# Designing a minibinder against UPF0225 protein BJP39_16495

The starting design was a helical minibinder of 88 residues, resting against strands and loops of its target, the UPF0225 protein BJP39_16495.

Target: MRADGPCPCGLPTAYAACCGRFHAGTEAAPTPELLMRSRYSAFVVRDEPYLLRTWAAATRPDGVDFDPELHWTGLEILAASDGTLFHTTGTVMFTAHYTRAGTPGALREHSRFEKTDGRWVYVDGSFD

Starting design: DVEEARRALLEILIVVYQMFPLKRKEDKKKMRKLMDKLQRGEDIDDDELDKIIFLLIRRLRRAKGSRAYRSIARELESAYRAFKRARR

Computed backbone of the complex, before any changes:
């Protein structure tokens, strides 16, 4: 991923100044929406360590395996819960667009997040 | 309808492949081939389908955080059953 290229998450900011800050570990994502965007970008750049460290310990898998035929092509946030200081749980509903083996598709997820030790982490999701 | 059932099964498999990986390389390859066939609408041998789906359900039921993964396993089983019924 080029540091000065567009962030995969869809925000109009260069990767290094957007999700790249979270991937580098210099900042933690401050809201459920930004965490979801950063995890989407981590799937794009195949950053397994970031995915694992932003996963709730209770639901964290042993690892992440990246499908070489799967290419993420866009992220659409449909709804996101408020991430203010008083909230310790949150949700994000999104559509992630992809091509797989050259064929386009889309995946919709309703994701749950929680705040642990002052940082948002991904818990799990449901799909429709 | 078979197209809706096929799509639902594929979507769950995309998630499971990456977030709950099978350990053996050969099983990963078989899973990818299954997903290719689902995506292209190709005919799928029942033995090929059944072996992969049951392996995935077993893996999900044994993983840490089993309550959440049991929910995903139920969704996978439901999509699998719907797909098999729709093909007949």
């Amino acid at each position: 991923m080029r540091a000065d290229g567009p962030c995969p998450c869809g925000l109009p900011t260069a990767y290094a100044a957007c999700c790249g800050r979270f991937h580098a570990g210099t900042e933690a994502a401050p809201t459920p929406e930004l965490l979801m965007r950063s995890r989407y970008s981590a799937f794009v750049v195949r950053d397994e360590p970031y995915l694992l460290r932003t996963w709730a310990a209770a639901t964290r898998p042993d690892g992440v395996d990246f499908d070489p035929e799967l290419h993420w092509t866009g992220l659409e946030i449909l709804a996101a819960s408020d991430g203010t200081l008083f909230h310790t749980t949150g949700t994000v509903m999104f559509t992630a667009h992809y091509t797989r083996a050259g064929t386009p598709g889309a995946l919709r997820e309703h994701s749950r997040f929680e705040k642990t030790d002052g940082r948002w982490v991904y818990v799990d999701g449901s799909f429709d | 309808d078979v197209e809706e059932a096929r799509r639902a099964l594929l979507e769950i498999l995309i998630v499971v492949y990456q977030m709950f990986p099978l350990k053996r390389k050969e099983d990963k390859k078989k899973m990818r081939k299954l997903m290719d066939k689902l995506q292209r609408g190709e005919d799928i041998d029942d033995d090929e389908l059944d072996k992969i789906i049951f392996l995935l359900i077993r893996r999900l039921r044994r993983a840490k955080g089993s309550r959440a993964y049991r929910s995903i396993a139920r969704e996978l089983e439901s999509a699998y059953r719907a797909f098999k019924r729709a093909r007949r």

Nothing was measured in a laboratory: structures were predicted, and each outcome was judged by a computed interface score.

Binder helix 1 laid Ile14 against target Leu70, Tyr98 and Arg100, and Val15 against target Leu107 and Phe127. Helix 2 supplied salt bridges, from Lys28 to target Asp65 and from Asp36 to target Arg100, while helix 4 reached target Thr59 and Asp124. All edits were made in the binder, each time on the running best.

## Variant 1

With Glu11→His and Tyr17→Gln, the modelled interface deteriorated. The histidine gained a hydrogen bond to target Tyr98, and the glutamine kept the tyrosine's contact with target Asp67. However, neighbouring binder Gln18 lost its hydrogen bonds to the target backbone at Asp65 and Asp67, which may have outweighed the gain.

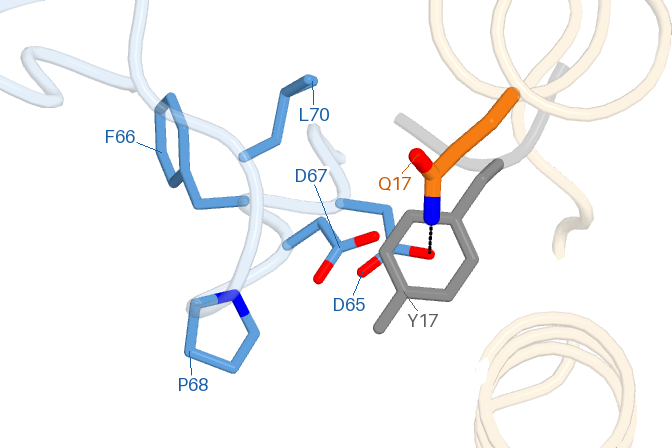
Tyr17→Gln near target Asp65 and Asp67, with the old side chain gray, the new one orange and target residues blue. Each close-up shows one of several predicted models, with close polar atoms joined by dashes; the description keeps to bonds found in a majority of the models.

## Variant 2

Lys28→Gln with Arg32→Gln was predicted to be very harmful. The lysine had paired with target Asp65, and the arginine had rested on target Pro68. The variant could not be placed reliably, perhaps because this acidic target loop needed positive charge opposite it.

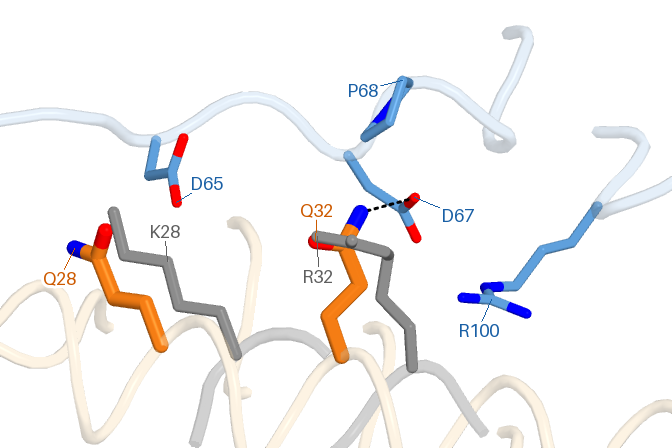
Arg32→Gln and Lys28→Gln with target Asp65, Asp67 and Pro68.

## Variant 3

Gln39→Ser and Tyr69→Ser improved the modelled interface, and both were carried forward. Where the glutamine had leaned on target Arg100 and Thr103, the smaller serine formed hydrogen bonds with both, reaching the threonine through backbone. These plausibly made up for the tyrosine's lost contact with target Thr59.

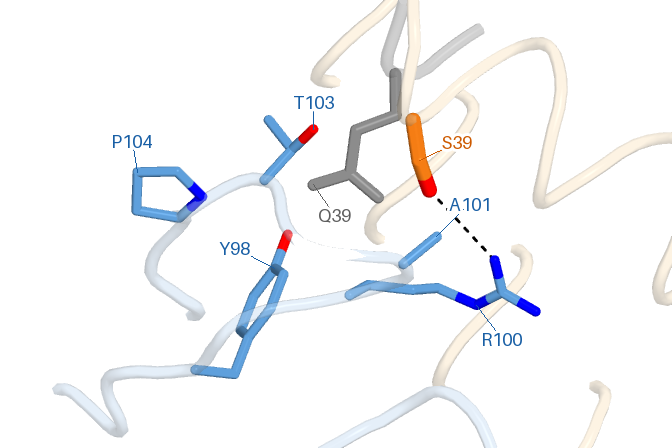
Gln39→Ser beside target Arg100 and Thr103.

## Variant 4

The predicted effect of Tyr17→Lys, Met31→Gln and Glu77→Lys was positive, giving a new running best. Binder Lys17 still lay against target Asp67 and added a salt bridge to target Asp65, although binder Gln18 let go of that aspartate. The other edited positions had no lasting target contact, so charge pairing was a likely, though unisolated, cause.

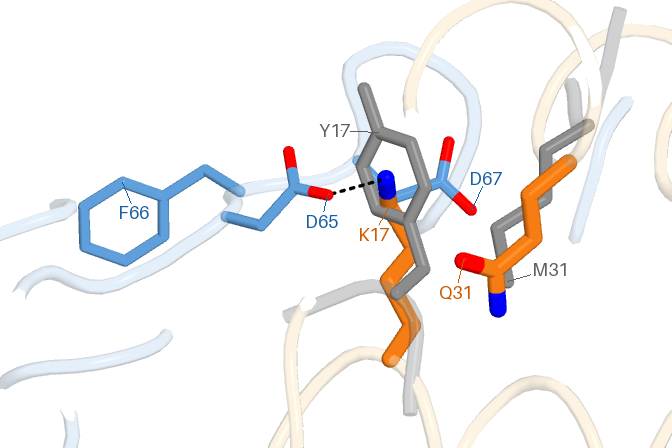
Tyr17→Lys and Met31→Gln with target Asp65, Phe66 and Asp67.

## Variant 5

The variant carrying Glu11→Gln and Lys64→Glu was expected to be a weaker binder than the running best. The glutamine added hydrogen bonds to the target backbone at Arg108 and Asp128, while position 64 lost a faint contact with target Ala58. The binder also shifted, separating its Val15 from target Leu107 and its Lys17 from target Asp65, possibly too high a price for the new bonds.

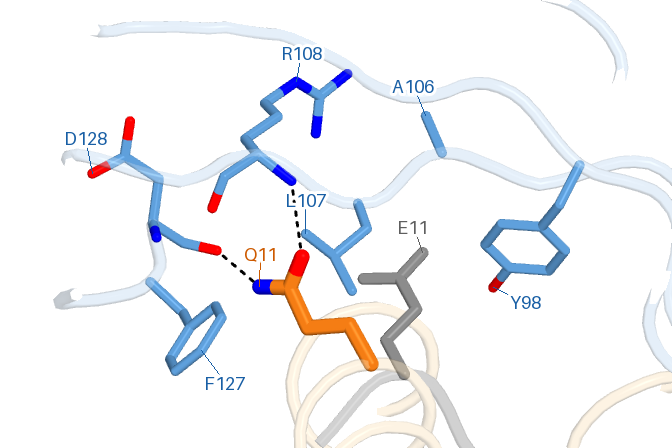
Glu11→Gln near target Leu107, Arg108 and Asp128.

## Variant 6

Together, Met19→His, Leu60→Val, Ser71→Gln and Glu75→Leu were predicted to be helpful, and all entered the running best. Unlike the short serine, the glutamine reached target Ser126 and hydrogen-bonded to the backbone of target Phe127. Position 19 exchanged target Asp124 and Phe127 for Tyr122. Either change could have contributed, whereas positions 60 and 75 still made little or no contact.

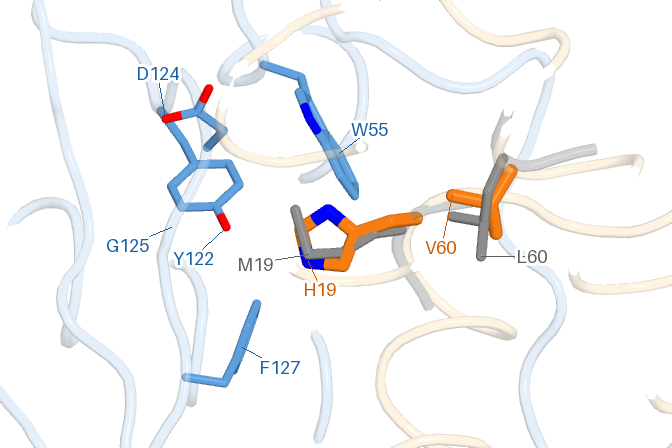
Met19→His and Leu60→Val with target Tyr122, Asp124 and Phe127.

## Variant 7

Glu11→Lys, Arg32→Ile, Met35→Leu and Ile72→Val left the modelled interface about as good as before and were not kept. The lysine gained a hydrogen bond to the backbone of target Asp128, and the valine preserved contact with target Phe127. Positions 32 and 35 loosened their hold on target Pro68 and Arg100, so gains and losses may have cancelled.

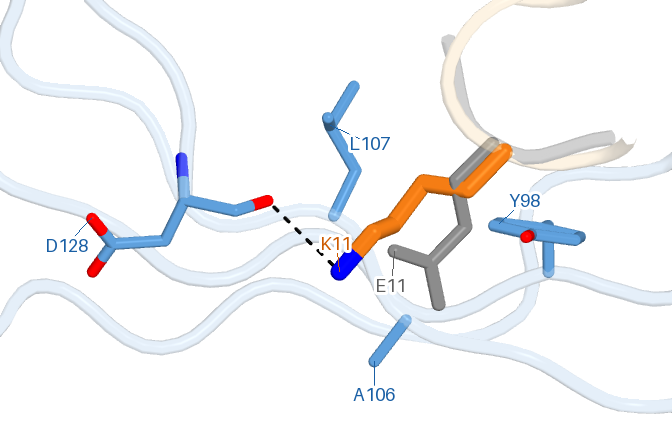
Glu11→Lys beside target Leu107 and Asp128.

## Variant 8

Combining Lys17→Leu, Pro21→Leu, Met35→Gln and Ala68→Arg gave a design far inferior by the score. The original residues had touched target Asp65 and Asp67, Pro61, Arg100 and Asp124, respectively. No dependable binding arrangement emerged, so blaming the lost charge or the added bulk would have been conjecture.

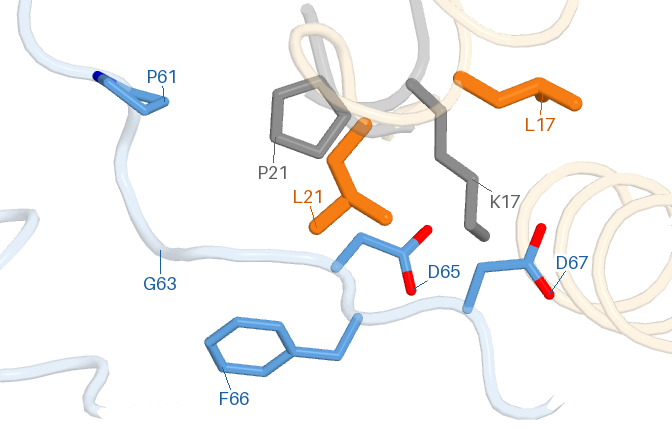
Lys17→Leu and Pro21→Leu, overlaid on the earlier design's pose, with target Pro61, Asp65 and Asp67.

## Variant 9

After Val15→Met, Lys23→Tyr, Lys28→Tyr and Arg40→Phe, the modelled interface deteriorated sharply. The methionine retained the valine's partners, position 23 stayed marginal, and the phenylalanine settled on target Ala101. Binder Tyr28 touched target Asp65 but could not form a salt bridge, and binder Ala68 left target Asp124. Lost charge and extra bulk may both have mattered.

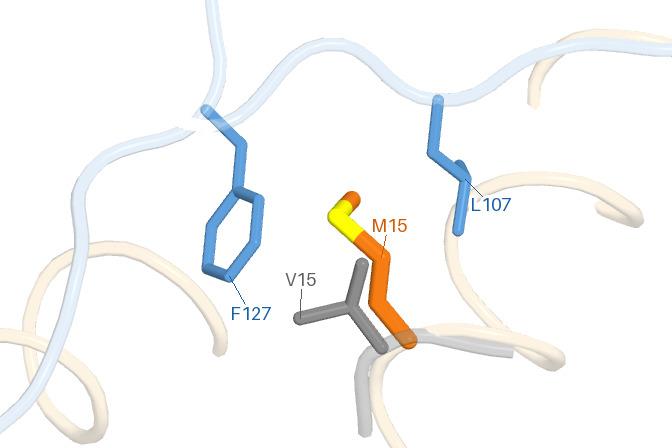
Val15→Met against target Leu107 and Phe127.

## Variant 10

Ile14→Leu and Asp36→Glu had a strongly negative predicted effect. Leucine, branching farther from the backbone, lost the isoleucine's contacts with target Trp72 and Leu107. The longer acid gave up the salt bridge to target Arg100 and approached the like-charged target Glu69. Even conservative edits could evidently spoil the fit.

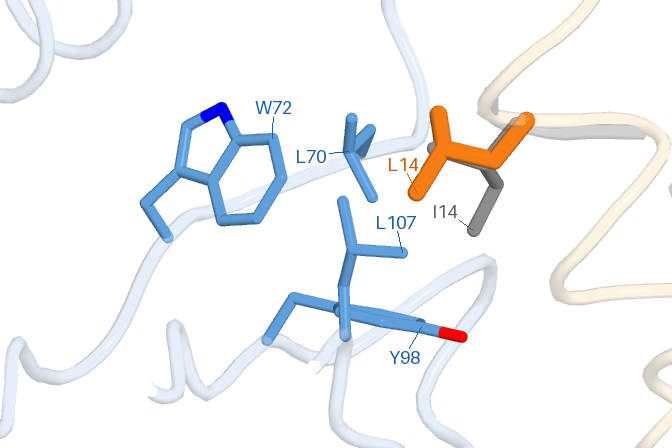
Ile14→Leu among target Leu70, Trp72, Tyr98 and Leu107.

## Variant 11

With Glu11→His, Lys17→Glu and Gln18→Glu, the design was expected to be a much weaker binder. Its placement was too uncertain to show what became of the former contacts with target Leu107, Asp65, Asp67 and Phe43. Repulsion was a reasonable guess, since position 17 now carried an acid where it had faced aspartates.

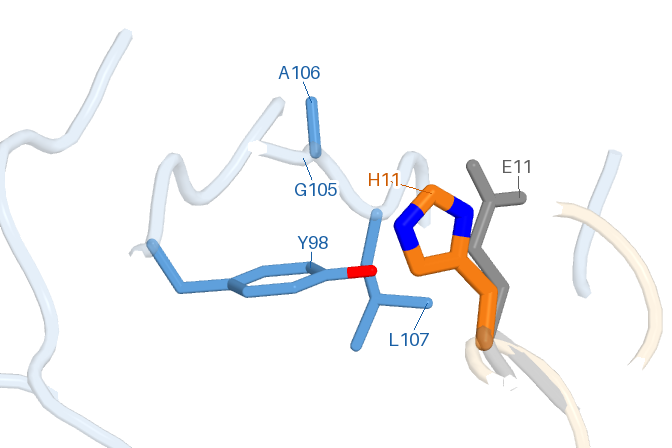
Glu11→His, superimposed on the earlier design's pose, near target Tyr98 and Leu107.

## Variant 12

Val15→Ile, Met35→Ile and Leu75→Glu were predicted to be severely harmful. Position 15 kept its partners and position 75 still only grazed target Phe127, but binder residues 35 and 39 lost their hydrogen bonds to target Arg100. Binder Gln71 also released target Ser126 and Phe127, suggesting that the disturbance spread beyond the edited sites.

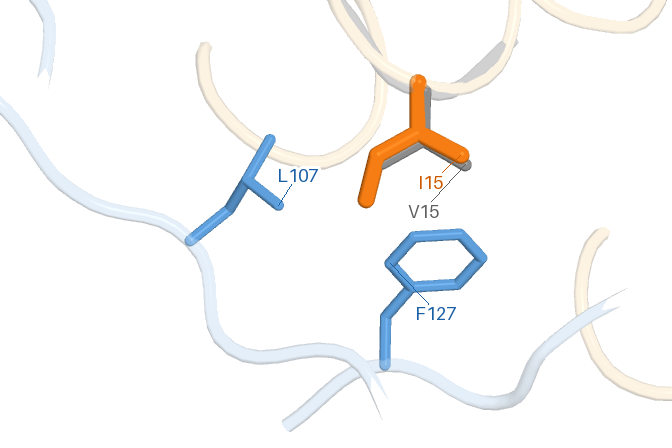
Val15→Ile beside target Leu107 and Phe127.

## Variant 13

Val15→Met, Lys28→Asn and Arg40→Trp produced a variant greatly inferior by the score. The methionine stayed on target Leu107 and Phe127, and the tryptophan met target Ala101, but the neutral asparagine forfeited the salt bridge to target Asp65. Backbone hydrogen bonds to target Arg100 and Thr103 also disappeared, hinting that helix 2 sat less well.

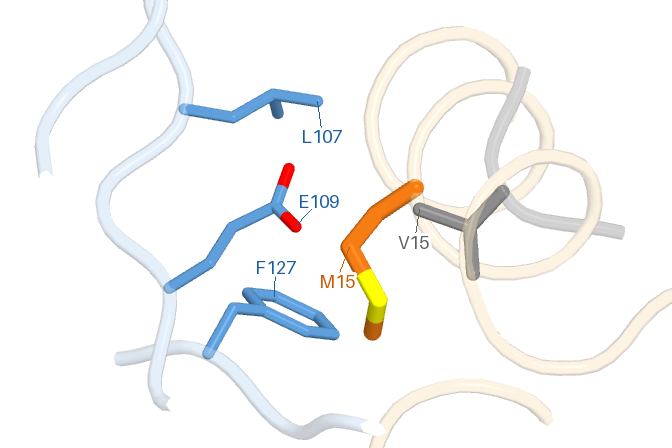
Val15→Met with target Leu107, Glu109 and Phe127.

## Variant 14

Leu10→Val, Glu11→Phe, Asp27→Leu and Lys51→Asp were predicted to be harmless, without displacing the running best. The phenylalanine extended contact from target Leu107 to Phe127 and Asp128, while the other edited sites stayed peripheral. Binder Lys28 lost its salt bridge, perhaps offset by that packing and a new bridge from binder Arg40 to target Glu69.

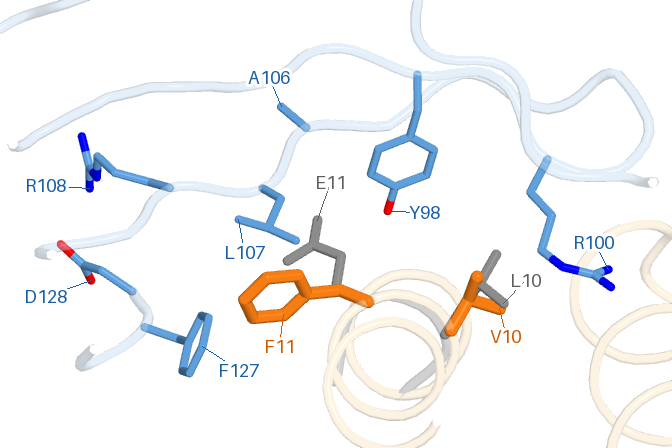
Glu11→Phe and Leu10→Val with target Arg100, Leu107, Phe127 and Asp128.

## Variant 15

Under Leu10→Ile, Ile14→Leu, Lys28→His and Gln71→Arg, the modelled interface deteriorated badly. The binder shifted, position 10 lost its faint contact, and leucine at 14 again missed target Trp72 and Leu107. The histidine traded the salt bridge with target Asp65 for a hydrogen bond to its backbone, and the arginine merely brushed target Phe127. No single loss could be assigned the blame.

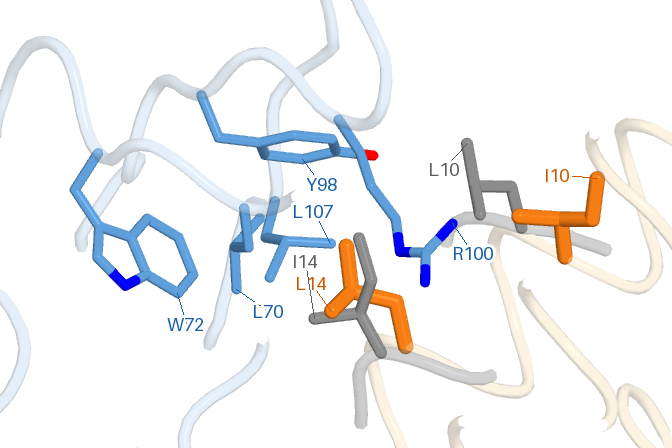
Ile14→Leu and Leu10→Ile with target Trp72, Tyr98, Arg100 and Leu107.

## Variant 16

The predicted effect of Glu11→Arg, Gln18→Glu and Ser39→Thr was roughly neutral, so the running best stood. The new residues preserved contact with target Leu107, Phe43 and Arg100, respectively, with threonine hydrogen-bonding to the last as serine had. Tolerance of glutamate at 18 here cast more suspicion on Lys17→Glu in variant 11.

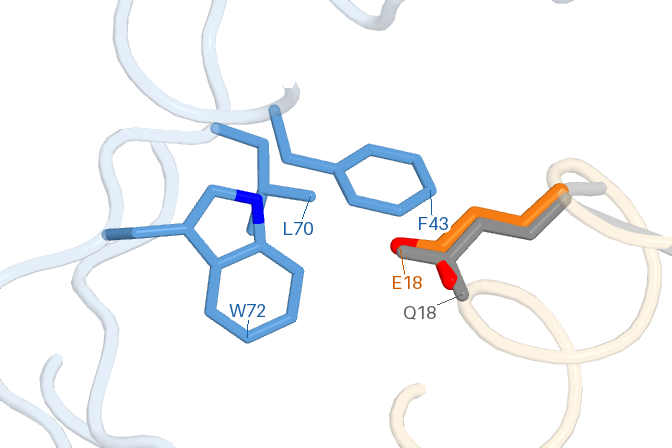
Gln18→Glu near target Phe43, Leu70 and Trp72.

## The final design and what the target wanted

Variant 6 was the overall best, far superior to the start by the score, with a confidently predicted interface. It accumulated the edits of variants 3, 4 and 6.

Final design: DVEEARRALLEILIVVKQHFPLKRKEDKKKQRKLMDKLSRGEDIDDDELDKIIFLLIRRVRRAKGSRASRQIARLLKSAYRAFKRARR

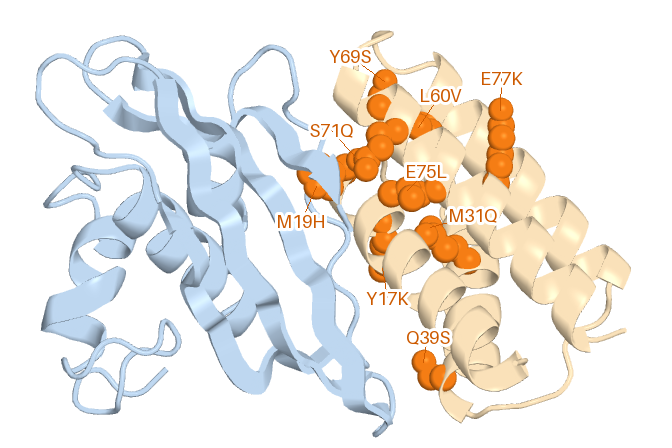
The final complex, with the target pale blue, the binder pale orange and side chains differing from the start as orange spheres.

Because edits always came in groups, preferences at single positions remained inferences. The predictions favored compact, branched hydrophobic residues at the centre: binder Ile14 on target Leu70, Trp72, Tyr98 and Leu107, and binder Val15 on target Leu107 and Phe127. Around them they favored complementary charges, with binder Lys17 and Lys28 facing target Asp65, and binder Asp36 facing target Arg100. A small hydroxyl side chain at binder position 39 suited target Arg100, while glutamine at 71 reached the backbone of target Phe127. Binder position 11 accepted acidic, basic and aromatic residues.

The predictions disfavored combinations that enlarged binder Val15, put leucine at 14, lengthened the acid at 36, or removed the lysines facing the target's acidic loop.